Student: The target is a protease inhibitor I9 family protein from Bacillaceae: MPTIYVDPLITMNTNEEITLIIHFRTLPAHAAVAIAKSSGYSLSQEKAEQEVEASHLRFRRDVQRFLSEVGIPFKINHIYKTVFNGVSLSIQGNKIPVLLQSPEIAAIYANKEFKINPPYLQY

The starting design is a 92-residue minibinder: MKERILETIDEVLEIIKNKDSEKAKIAKKALEKYRESGKFEILKVEFDENGKIKLFILEDEDGNVIHVAFSNGLLFISVVDKGEYTILIVHQ

Here is the predicted structure of the unmutated complex.
Amino acid sequence: MPTIYVDPLITMNTNEEITLIIHFRTLPAHAAVAIAKSSGYSLSQEKAEQEVEASHLRFRRDVQRFLSEVGIPFKINHIYKTVFNGVSLSIQGNKIPVLLQSPEIAAIYANKEFKINPPYLQY
Amino acid sequence: MKERILETIDEVLEIIKNKDSEKAKIAKKALEKYRESGKFEILKVEFDENGKIKLFILEDEDGNVIHVAFSNGLLFISVVDKGEYTILIVHQ
């Protein structure tokens, strides 16, 4: 099984909900094309985009199989396909090891909730 | 358009100026290269509701690529340099 990078800031020994940024092994299309070019290989933008789409379909199948079918709640908050390839996903910390069974996952990072400053400071 | 992207690069460099991780050093070096040379192709640019750049993708003369995006309170910077992929994620 390939190694998954786990951000040290992530705490898995909790039943509290943790929001993760999940980076997939499939790279975003412009990055994949640039890497192929640098290695002397041709990869079309269209083919690279198809691989990004396929990675999300495989990941959706994985979370259905590993999480939904066994009753583990989760939420995909945002889907990223351009700057990086992956998702933002919320899950109980102690269920993260189950999620990591997906072979699509290359790395997970902590994502702290954003708090908006009060607008009265704009005046 | 290039002028607006260069201004956005200056803003991003200011946001990450005090970050000293290896990924941050790679991101700063790449951003400074695009800013100083000004020689790049714009592969994509997107704007927020206020007309400010929320995403851009640049390619330099050597085929290297940089992505910058502001999304959901986060700043994303990814760099492909000589076939090596790096991503920096910054909480604002």

Where do they meet?

Tutor: The binder's sheet covers a target helix bearing H30, A31, A34 and K37, the loop from T82 to F84, and strand residues I21, H23, Y80 and Y109. Every structure and binding outcome here is computed; none of these binders has been made or tested.

Student: What does G63Y+H67Y+H91R do?

Tutor: Predicted binding is reduced. Y63 reaches target K37, but Y67 lacks the histidine's hydrogen bond to the target's T82 backbone, and R91 only grazes target N111 and K112. Binder L43 and I57 also leave target H30. No mutation can be singled out.

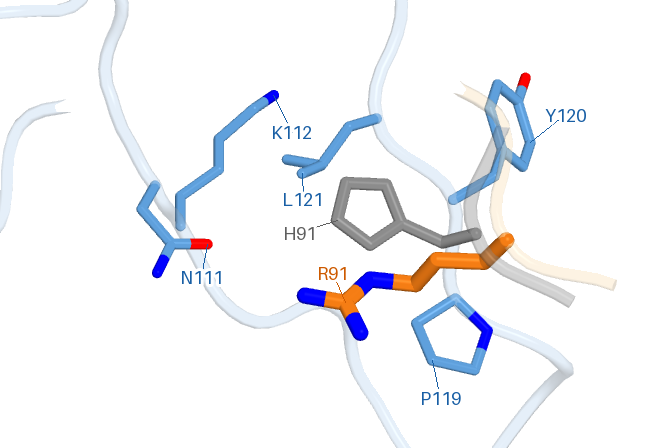
H91R near target N111 and K112, with the old binder overlaid on the new pose; old side chains are gray, new ones orange and target residues blue. Dashes in these pictures mark polar contacts in a single prediction; the discussion ignores those that don't recur across predictions.

Student: And I89T, in the last strand?

Tutor: The modelled interaction gets weaker. Isoleucine rests against target Y109, while threonine finds no lasting partner, probably being too short and polar for that ring. Binder Y85 also loses target H23.

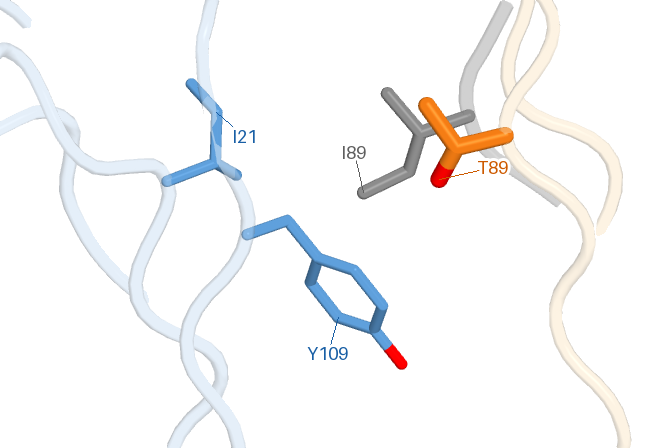
I89T with target I21 and Y109.

Student: What about E59N?

Tutor: It is predicted to destabilize the complex greatly. E59, in the second strand, forms a salt bridge with target K37 that the shorter, neutral asparagine cannot replace. Contacts with target S38 and H23 go too, so the charge pair may steady the wider interface.

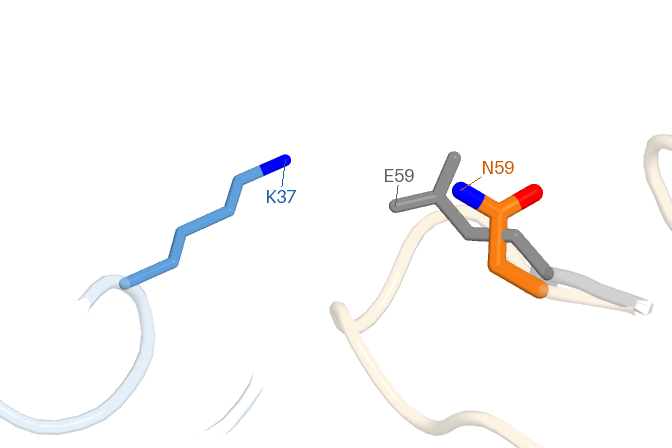
E59N with target K37.

Student: How does F76K+V80D+K82R fare?

Tutor: It is a far poorer predicted binder, with no reliable placement on the target. F76 ordinarily lies against target Y80, V83 and F84, and V80 against A31, A34 and I35. Putting charges on these greasy patches is a likely cause, though the mutations aren't tested separately.

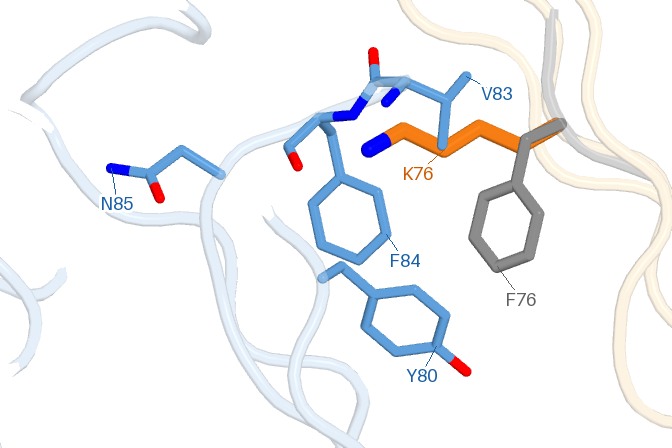
F76K overlaid on the earlier pose, with target Y80, V83 and F84.

Student: What comes of I87L?

Tutor: Predicted binding is improved, and this variant becomes the working design. Both side chains touch target H23 and F84 from the last strand, and binder Y85 actually loses its hydrogen bond to H23. The contacts don't explain the gain; leucine's shape may simply fit better.

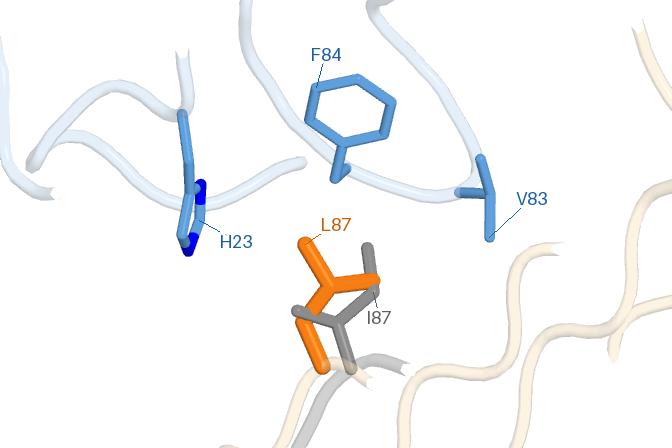
I87L with target H23, V83 and F84.

Student: Now K23P+L43V+A69W?

Tutor: The modelled interaction gets much weaker, and the binder shifts. Proline removes K23's hydrogen bond to target Y109 and could distort the binder's second helix. V43 still meets target H30, while W69 reaches target Y80, which loses its hydrogen bond with binder N72.

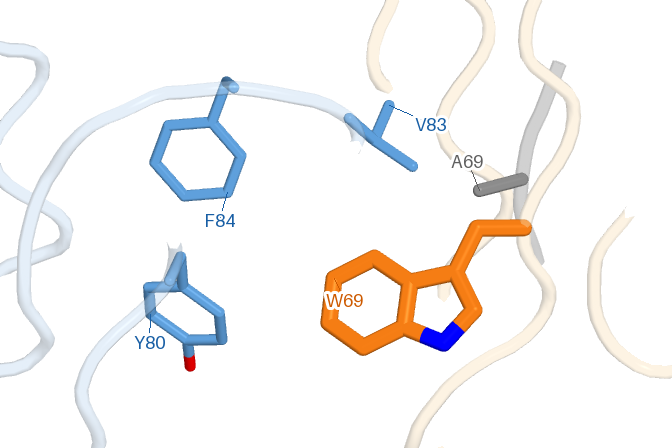
A69W with target Y80, V83 and F84.

Student: And L55M, in the second strand?

Tutor: It is predicted to impair binding. Methionine touches target T82 as leucine does, but binder H67 no longer nestles against that threonine. Perhaps the branched, less flexible leucine organizes this corner better.

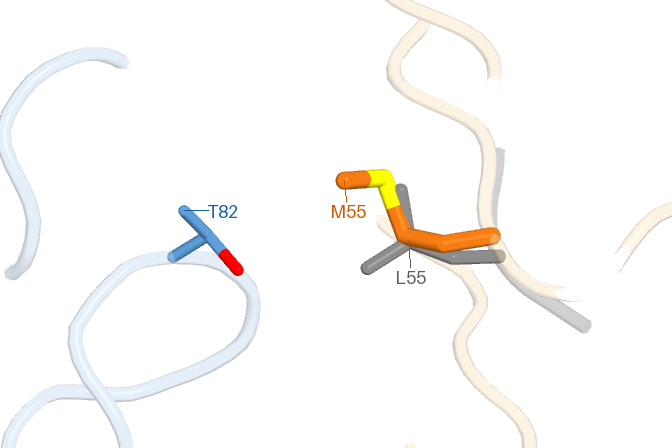
L55M with target T82.

Student: What happens with I57V+S78Q+I89L?

Tutor: Predicted binding falls sharply. V57 keeps target H30, but Q78 trades serine's hydrogen bond to the target's V83 backbone for contact with P28. L89 keeps target Y109 without I21, and binder L87 loses target F84. The longer glutamine may disturb the fit, but its share is unknown.

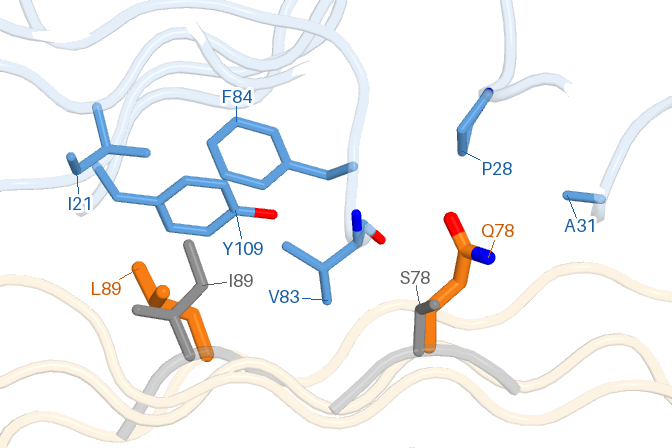
S78Q and I89L with target I21, P28, V83 and Y109.

Student: What about Y85V?

Tutor: This is a much poorer predicted binder. From the last strand, tyrosine spans target H23, L27, P28 and A31; valine reaches only L27. The binder moves, and its hydrogen bonds to the target's T82 and V83 backbone break, suggesting that the large ring anchors it.

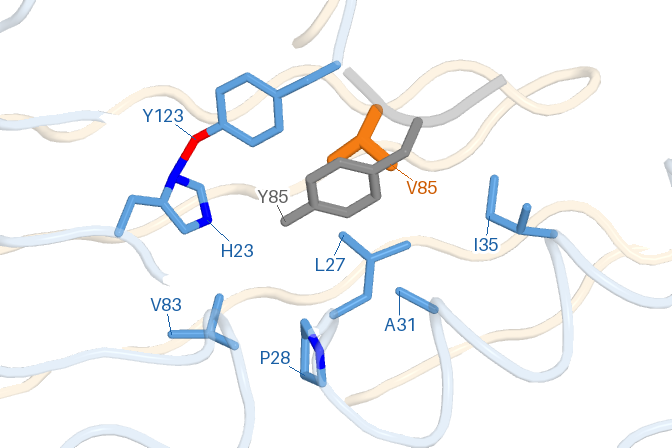
Y85V with target H23, L27, P28 and A31.

Student: And K44Y, in the first strand?

Tutor: The modelled interaction weakens. Lysine merely brushes target T82, and tyrosine has no stable contact, so the interface offers little explanation.

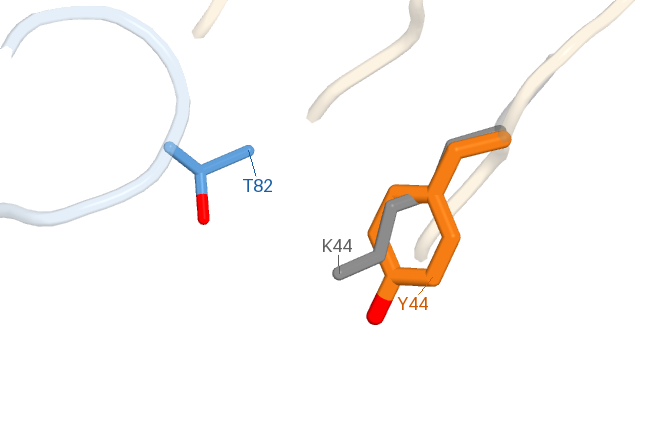
K44Y with target T82.

Student: How about K23E+I57A+Y85Q?

Tutor: It is predicted to destabilize the complex severely, and no trustworthy arrangement emerges. The replaced side chains normally engage target Y109, H30 and the patch around P28, respectively. Losing the Y85 ring could contribute, as with valine, but it isn't isolated here.

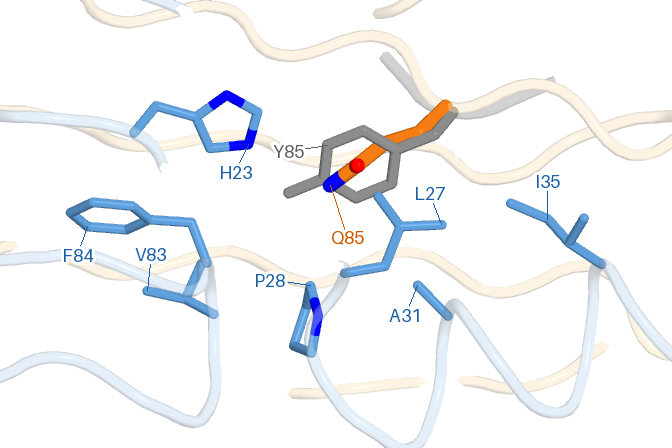
Y85Q with target H23, L27, P28 and A31.

Student: What does G63I+S71W+H91D give?

Tutor: Predicted binding is greatly reduced. I63 gains target A34 and K37, and W71 covers target H78 and Y80, apparently displacing binder N72 and F76 there. D91 lacks histidine's hydrogen bond to the target's A110 backbone and hardly meets K112, despite their opposite charges.

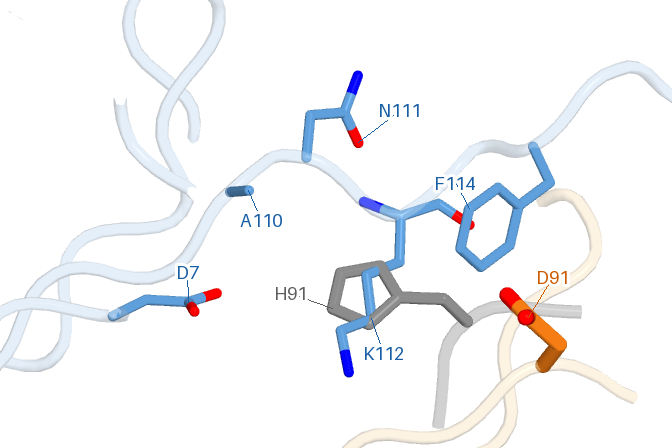
H91D with target A110, N111 and K112.

Student: And A69W alone?

Tutor: It is predicted to impair binding, though less than the earlier combination. Tryptophan keeps alanine's contact with target V83 and adds Y80, but binder N72 and F76 both lose Y80. A bulky ring in the third strand seems to crowd out its neighbours.

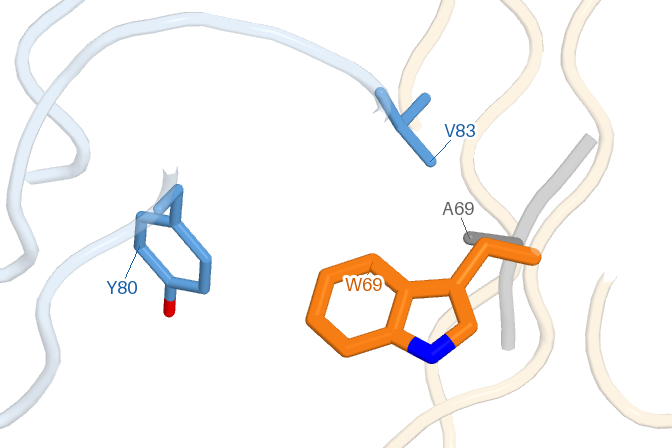
A69W with target Y80 and V83.

Student: What about E32R+H67N+A69E?

Tutor: The modelled interaction gets stronger, so this is the new working design. Position 32, in a helix, has no steady target contact either way. N67 gives up target T82, including the hydrogen bond, but it and E69 still touch V83. Binder S71 now hydrogen-bonds to target Y80, and F76 gains I21. That rearrangement may help, though no single mutation can take credit.

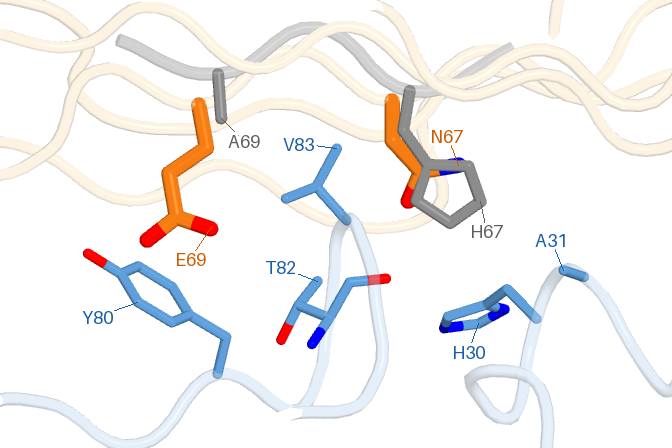
H67N and A69E with target Y80, T82 and V83.

Student: And F76I, in the fourth strand?

Tutor: It makes a poorer predicted binder. Isoleucine retains target Y80, V83 and F84 but misses I21, and binder S71 loses Y80. Hydrophobicity alone seems insufficient; the broad ring probably fills this patch better.

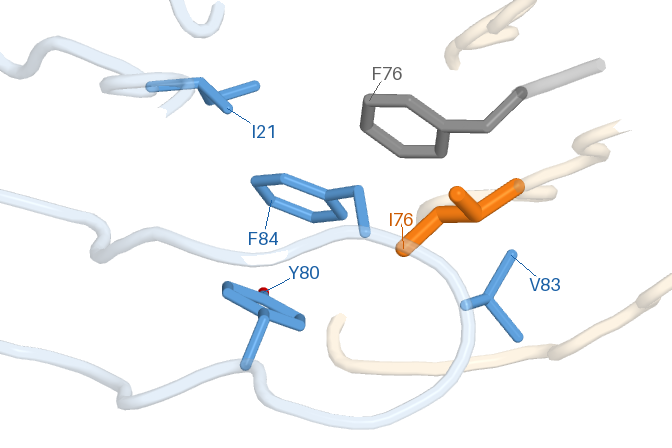
F76I with target I21, Y80, V83 and F84.

Student: What does N67G do?

Tutor: It is predicted to stabilize the complex and is carried forward. Glycine scarcely touches target V83, which asparagine leans on, but binder I57 now reaches V83 and E69 reaches target Y80. Although binder F76 loses V83, removing the side chain may let others settle closer.

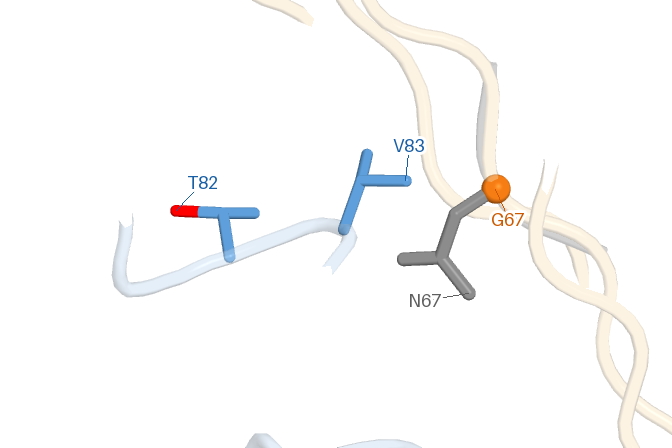
N67G with target T82 and V83.

Student: Which design is best overall?

Tutor: This last one, carrying E32R+H67G+A69E+I87L, is a far better predicted binder than the start: MKERILETIDEVLEIIKNKDSEKAKIAKKALRKYRESGKFEILKVEFDENGKIKLFILEDEDGNVIGVEFSNGLLFISVVDKGEYTLLIVHQ

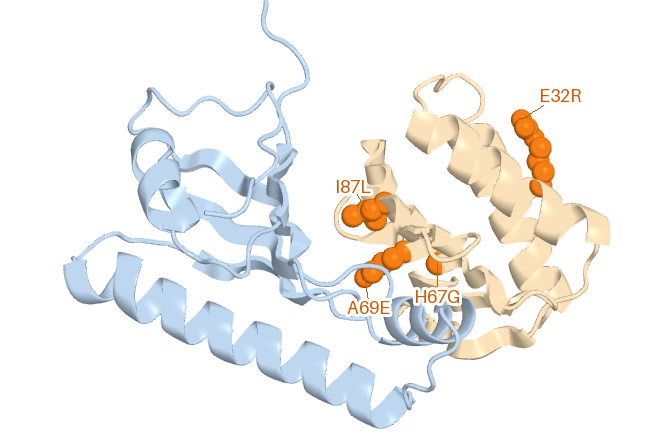
The final complex, with the target pale blue, the binder pale orange and side chains that differ from the start as orange spheres.

Student: So what does this target want from a binder?

Tutor: The predictions favor aromatic rings at binder positions 76 and 85, with F76 against target I21, Y80 and F84, and Y85 across H23, L27, P28 and A31. Around them, they favor branched hydrophobic side chains: L87 by target F84, I89 by Y109 and L55 by T82. An acid at 59 pairs with target K37, and glycine at 67 leaves room beside V83.

The best design also keeps V80 against the target helix, and hydrogen bonds from K23, S78 and H91, though these positions are only changed in combinations.

The predictions disfavor shrinking either aromatic, neutralizing E59, putting threonine at 89 and crowding target Y80 with tryptophan. Charges at 76 and 80 look risky too. A new contact seems worth little if it costs the neighbours theirs.